The starting design is a 74-residue helical minibinder that rests its second and third helices against adenylate cyclase from Vibrio, possibly a single domain of that protein. Nothing here is measured in a lab: the structures and the effect of each replacement are all computed predictions.

Target sequence: MYDEHLELQHILLEIKAERWHAIERFLFPYYCYRHRLVSRHGKPDWNLAREQLPRSSKITHRKQSVIEPLVPELSVIGLLKGFWKDNENITLEQLERLLATWLEYVVISKEELKALKQAGLEKSMPSEWYQTDQPTIGARFDKVEIKINR

Starting binder: MTREEVLKIAEESAKAVGELPPSLEEMYEEIKRLYEDGGASLEELKKALRNFHRGVREVVYDPGLDDVDKLLLR

Modelled complex:
């Protein structure tokens, strides 16, 4: 509760200061606090996240897996920037809603990460995602046929 | 705004990015194709530029692009 709220306020502060590249460092920690992916000492826990997050159907060994956002973090920041500019402000509640909609992490194989890279999708959504009125969070994974077990 | 101005803005935005990621390169090439085809309306070109700029702002934090985006919404 406290750490989640504080981290969200950190992100909001960076937005209001238009420090867009500084936001990236706060995204995964915020996600961990929100989803209680924290150690017994209350800190974001990467190993716990790898254990508990939804995973690709193709994961056979944990050591051959990575945590990957459905939407690249730079693209999430781009959505925040777009909202900020279009509305000339952003509230904490609007920020929370945007992150709840767009900031999601899952576990995929290293081979699947390589497939994203080979498709040119390591750091961006597919071109059609920018062109549609109905963008989906899974567009990048759908393009390379990554299936996530829910 | 004219068809020529849309293309000029797209070229300036692409230059600001430098090496275009593949998704941005596809959208930039689409703008050039629409311009050269002659059958695309100004509104189609402006929509393509707006879509391109949604991607450009992910990698370029240039305040000038924000002013152009406001013009495209008009």
């Amino acid at each position: 509760m406290y750490d989640e709220h504080l981290e969200l306020q950190h992100i909001l502060l960076e937005i209001k200061a238009e420090r867009w590249h500084a936001i990236e460092r706060f995204l995964f920690p915020y996600y961990c606090y929100r989803h209680r992916l924290v150690s017994r000492h209350g800190k974001p826990d990467w190993n716990l996240a790898r254990e508990q997050l939804p995973r690709s159907s193709k994961i056979t060994h944990r050591k051959q897996s990575v945590i990957e956002p459905l939407v690249p973090e730079l693209s999430v920041i781009g959505l925040l920037k777009g909202f900020w500019k279009d509305n000339e402000n952003i509230t904490l509640e609007q920020l929370e809603r945007l992150l709840a909609t767009w900031l999601e992490y899952v576990v995929i194989s290293k081979e699947e990460l390589k497939a994203l890279k080979q498709a040119g999708l390591e750091k961006s959504m597919p071109s059609e995602w920018y062109q549609t009125d109905q963008p989906t969070i899974g567009a990048r994974f759908d393009k390379v046929e990554i299936k996530i077990n829910r | 705004m004219t068809r020529e101005e849309v293309l000029k803005i797209a070229e300036e935005s692409a230059k600001a990015v430098g090496e275009l990621p593949p998704s941005l390169e596809e959208m930039y090439e689409e703008i050039k194709r629409l311009y050269e085809d002659g059958g695309a309306s100004l509104e189609e070109l402006k929509k393509a530029l707006r879509n391109f700029h949604r991607g450009v702002r992910e990698v370029v934090y240039d305040p000038g692009l924000d002013d152009v985006d406001k013009l495209l919404l008009r």

On the binder's second helix, S23 and E26 hydrogen-bond to the target's M125 backbone and S127, respectively, while M27 lies against target Y130 and Q131. On the third, R54 hydrogen-bonds to the backbone of target Y130, and E58 to target S75 and Y130. Below, residues belong to the binder unless marked as the target's.

## Positions 26 and 66

What does E26->R + D66->H do to the starting design?

The modelled interaction gets much weaker. E26 has its hydrogen bond to target S127, and loop residue D66 a salt bridge to target K85, but the variant has no reliable placement. Neither replacement can be blamed alone.

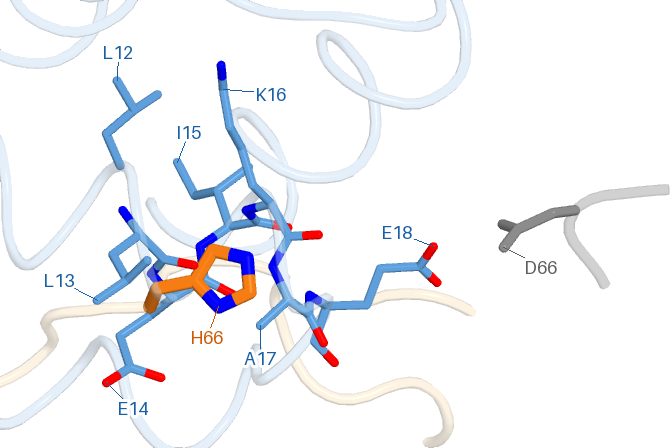
D66->H is overlaid on the earlier pose, with the old side chain gray, the new one orange and target L12 through E18 blue. Each close-up shows one of several predicted models, with close polar atoms joined by dashes; only those that persist from model to model count as bonds in the text.

## Position 51

How does N51->D, in the third helix, fare?

It greatly weakens the modelled interaction. N51 rests against target Y130 and Q131, whereas the aspartate variant cannot be positioned with confidence. The two side chains are similar in size, which suggests that negative charge is unwelcome here.

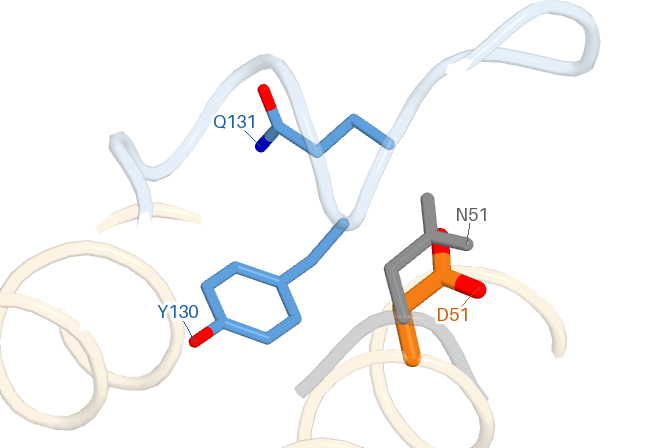
N51->D appears beside target Y130 and Q131.

## Position 66

What follows from the loop replacement D66->V?

The modelled interaction gets stronger, and this variant becomes the running best. Valine gives up the salt bridge to target K85 and makes no lasting contact, while D69 comes near the similarly charged target D86. The salt bridge appears dispensable, but these contacts do not explain the gain.

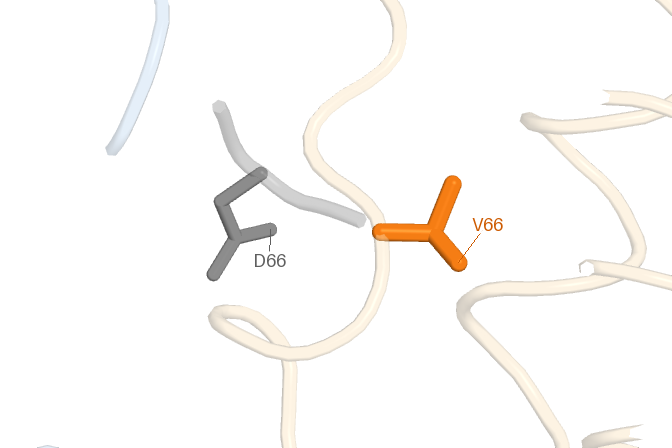
D66->V is shown with no target residue close enough to draw.

## Positions 27 and 58

With V66 carried forward, what does M27->F + E58->I do?

The result is a much weaker modelled interaction. F27 keeps methionine's partners, target Y130 and Q131. I58 nestles among target S75, G78, L79, W129 and Y130, but cannot make glutamate's hydrogen bonds. E26 also loses its bond to target S127, although R57 gains a salt bridge to target D86. Nonpolar packing may be a poor substitute for those hydrogen bonds, though neither replacement is tested alone.

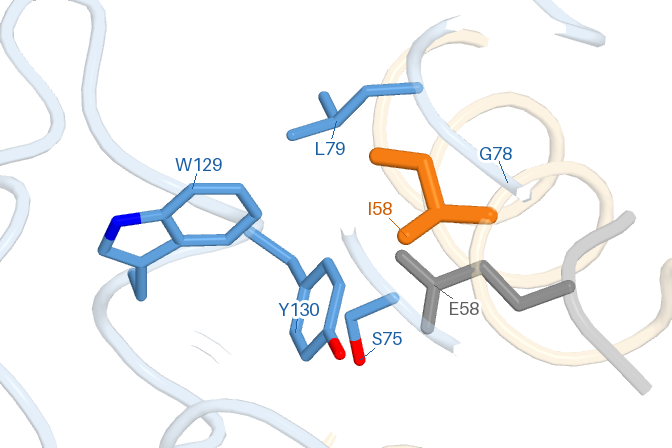
E58->I is drawn among target S75, G78, L79, W129 and Y130.

## Positions 54 and 61

Which way does R54->N + Y61->F move the prediction?

The modelled interaction weakens sharply. In the running best, R54 lies against target Y130 and bonds to its backbone, while loop residue Y61 touches target H21. The variant's contacts are uncertain. Asparagine's shorter reach, the missing tyrosine hydroxyl or both could be responsible.

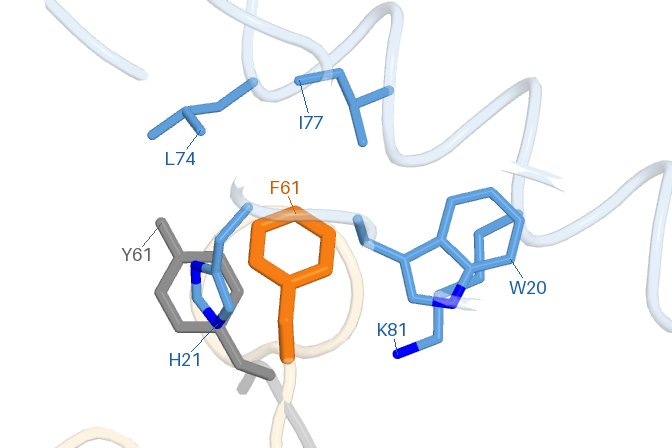
Y61->F is shown with target W20, H21, L74, I77 and K81.

## Position 69

What is the effect of D69->Q in the fourth helix?

It leaves the modelled interaction far weaker. D69 sits near target D86, so a neutral amide might be expected to relieve repulsion. Yet the variant finds no dependable pose, and the contacts do not say why.

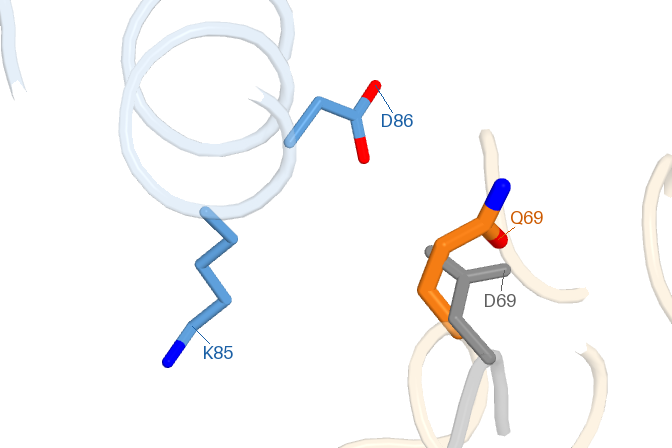
D69->Q appears with target K85 and D86.

## Position 58

How does the design respond to E58->K?

Its modelled interaction becomes much weaker. E58 fits against target L74, S75 and Y130, hydrogen-bonding to the last two, while the lysine variant has no clear placement. Lysine reverses the charge and cannot accept hydrogen bonds from hydroxyl groups, which probably matters here.

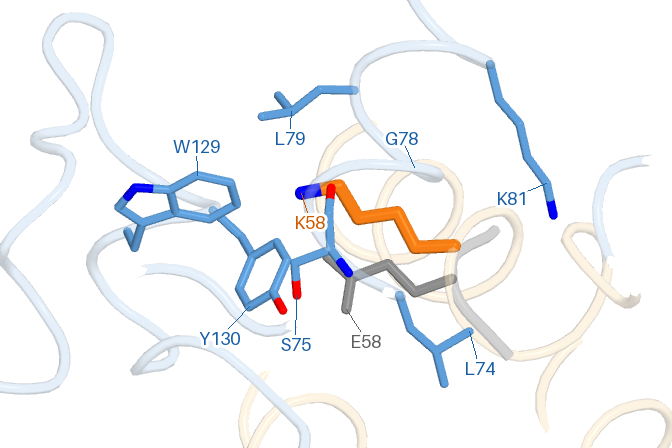
E58->K is shown amid target residues including L74, S75 and Y130.

## Position 63

What happens with P63->E in the loop?

The modelled interaction gets far weaker. P63 only grazes target E18, and glutamate finds no steady partner. Elsewhere, R54 stops packing against target Y130 and R57 loses its hydrogen bond to the target's G78 backbone. Proline's rigidity may help hold the neighbouring helix in position.

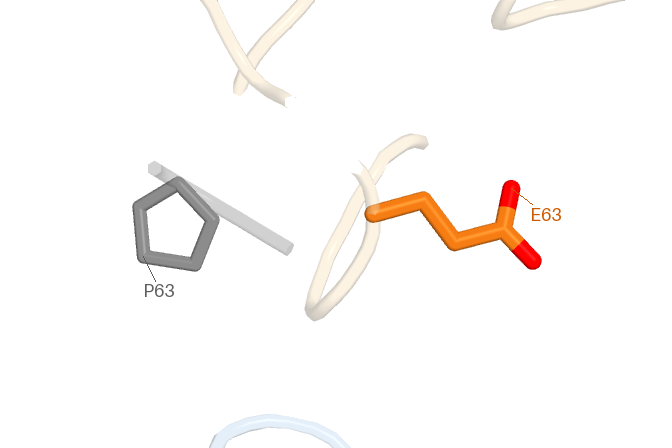
P63->E is drawn without any nearby target residue.

## Position 27

What comes of M27->A in the second helix?

A large weakening of the modelled interaction follows. Methionine reaches target Y130 and Q131, but with alanine the binder's position is unresolved. A lone methyl group is probably too small to cover that surface.

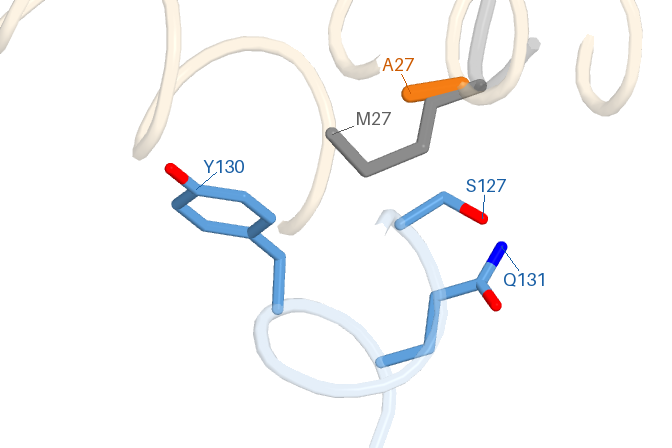
M27->A appears beside target S127, Y130 and Q131.

## Positions 51 and 58

How does N51->E + E58->N compare with the running best?

It is much weaker in modelled interaction. Both original residues touch target Y130, and no new contacts can be assigned reliably. An acid at 51 and the loss of E58 each echo earlier setbacks, so either could contribute.

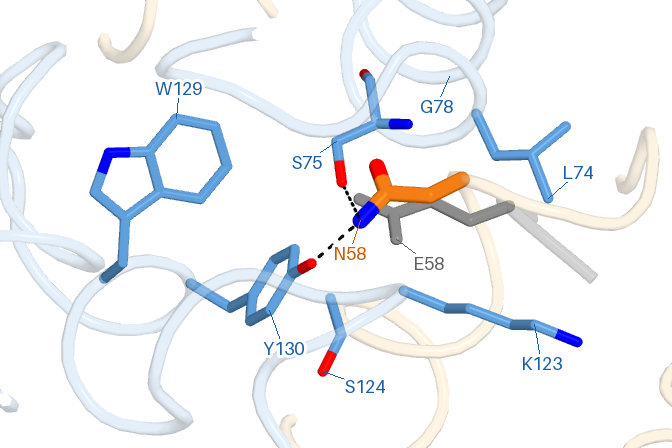
E58->N is drawn with target residues including L74, S75 and Y130.

## Position 57

Does R57->K, in the third helix, change the prediction?

Yes, the modelled interaction weakens greatly. R57 lies along target G78 and K81 and hydrogen-bonds with both, whereas the lysine variant has no settled pose. Since the positive charge is kept, arginine's reach and broad hydrogen-bonding tip seem to be what count.

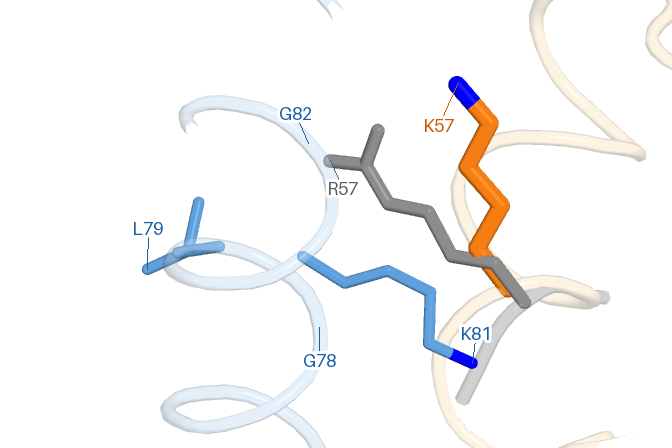
R57->K is shown with target G78, L79, K81 and G82.

## Positions 51 and 59

What does N51->Y + V59->F, both in the third helix, bring?

The modelled interaction strengthens, and both replacements join V66 in the running best. Y51 touches target Q131 but loses asparagine's contact with target Y130. Where V59 has no steady partner, F59 reaches target L74 and K123, whose hydrocarbon portions can suit an aromatic ring.

Elsewhere, S23 now meets target P126, L24 meets target Y130, and R54 bonds to the target's T132 backbone. A broader interface plausibly explains the gain, though the credit belongs to the pair.

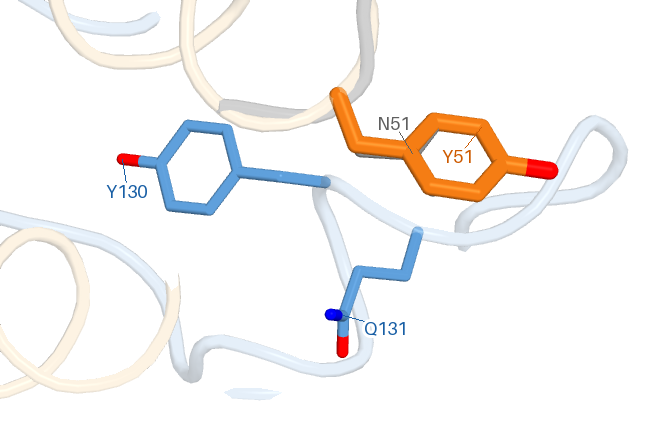
N51->Y appears next to target Y130 and Q131.

## Positions 23 and 57

Where does S23->I + R57->T lead?

It leads to a far weaker modelled interaction. S23 hydrogen-bonds to the target backbone at M125 and S127, as R57 does at target G78. The variant cannot be placed reliably. Isoleucine lacks a hydroxyl and threonine lacks arginine's length, so both anchors may suffer.

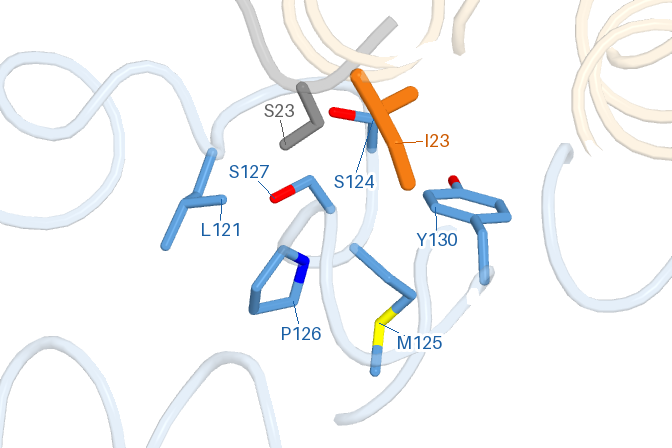
S23->I is shown with target residues including M125, P126 and S127.

## Position 58 again

How does E58->K fare with Y51 and F59 present?

Once more the modelled interaction gets much weaker. Glutamate's hydrogen bonds to target S75 and Y130 give way to an uncertain pose, so the added aromatic rings apparently cannot compensate.

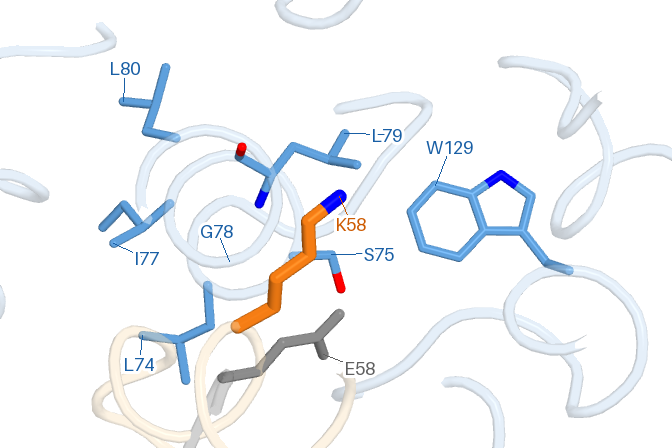
E58->K is drawn near target residues including L74, S75 and W129.

## Position 59

What does F59->Y do?

The modelled interaction stays about the same, and the running best keeps F59. Tyrosine trades packing against target L74 and K123 for a hydrogen bond to the latter's backbone. Y61 gains contact with target W20, while L24 loses target Y130. These exchanges may roughly cancel.

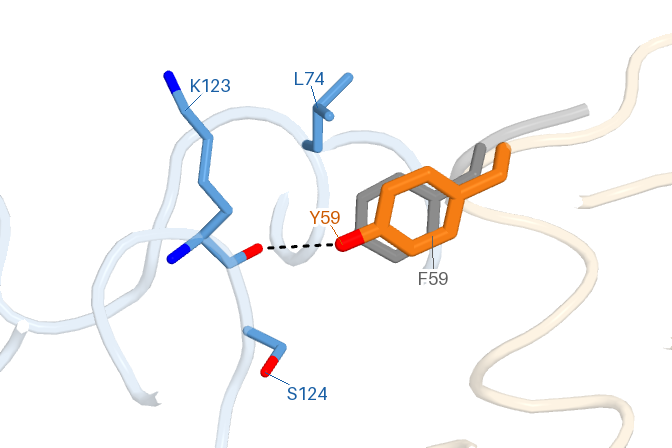
F59->Y appears with target L74, K123 and S124.

## Positions 58 and 61

How does E58->R + Y61->W turn out?

This pair makes the modelled interaction much weaker. E58's bonds to target S75 and Y130 and Y61's contact with target H21 have no trustworthy counterparts in the variant. Arginine may share lysine's problem at 58, but tryptophan's part cannot be separated out.

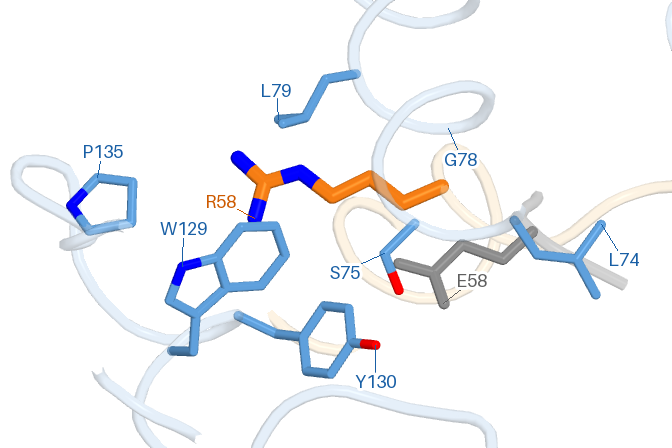
E58->R is shown among target residues including S75, W129 and Y130.

## Position 67

What results from D67->E in the loop?

The modelled interaction is essentially unchanged, so D67 stays. Aspartate only brushes target K85, and glutamate holds no steady contact, suggesting a peripheral position. Y61 picks up target W20 and V66 picks up target K85, without evident benefit.

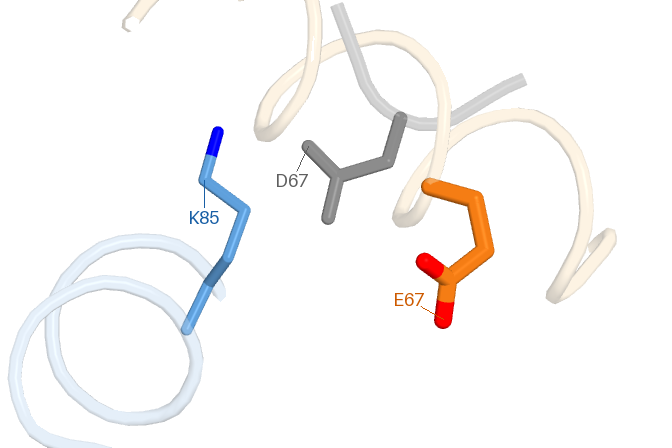
D67->E is drawn beside target K85.

## Position 23

What is the outcome of S23->N in the second helix?

The modelled interaction gets weaker, and S23 is retained. Asparagine keeps the bond to the target's M125 backbone and adds one to target S124, but loses the one to the target's S127 backbone. M27 gains packing against target S127 as E26 loses it. Compact serine seems to match this stretch better.

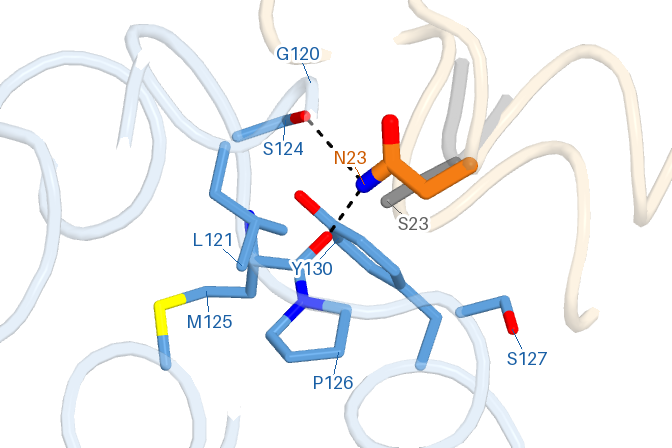
S23->N appears with target residues including S124, M125, P126 and S127.

## The overall best

The best design carries N51->Y + V59->F + D66->V. Its modelled interaction is much stronger than the starting design's, and its interface is predicted with confidence.

Final binder: MTREEVLKIAEESAKAVGELPPSLEEMYEEIKRLYEDGGASLEELKKALRYFHRGVREFVYDPGLVDVDKLLLR

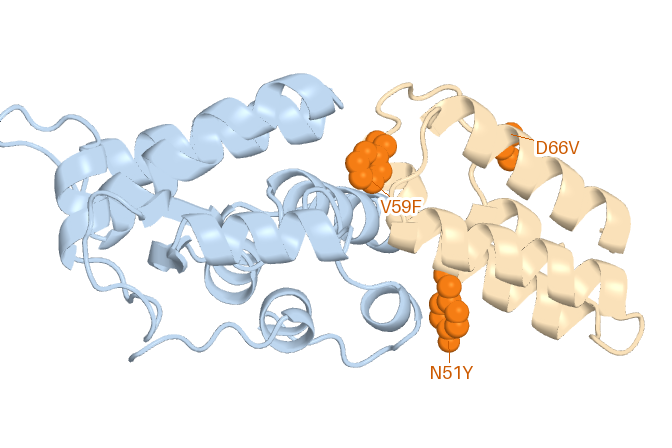
The final complex shows the target in pale blue and the binder in pale orange, with side chains that differ from the start as orange spheres.

## What this target wants

The predictions favor a binder that surrounds target Y130 with both packing and hydrogen bonds. On the second helix, that means a small hydroxyl side chain at 23, glutamate at 26 and a substantial nonpolar residue at 27. On the third, they favor glutamate at 58 for target S75 and Y130, arginine at 57 for target G78 and K81, and arginine at 54, which ends up forming a salt bridge with target D133. The case for E26 and R54 rests only on contacts and paired replacements.

Aromatic residues at 51 and 59 are favored together, with either phenylalanine or tyrosine at 59, and valine is preferred to aspartate at 66. The predictions argue against an acid at 51, a positive charge at 58, lysine at 57 and alanine at 27. They also favor keeping P63 and D69, although neither makes an obviously helpful contact.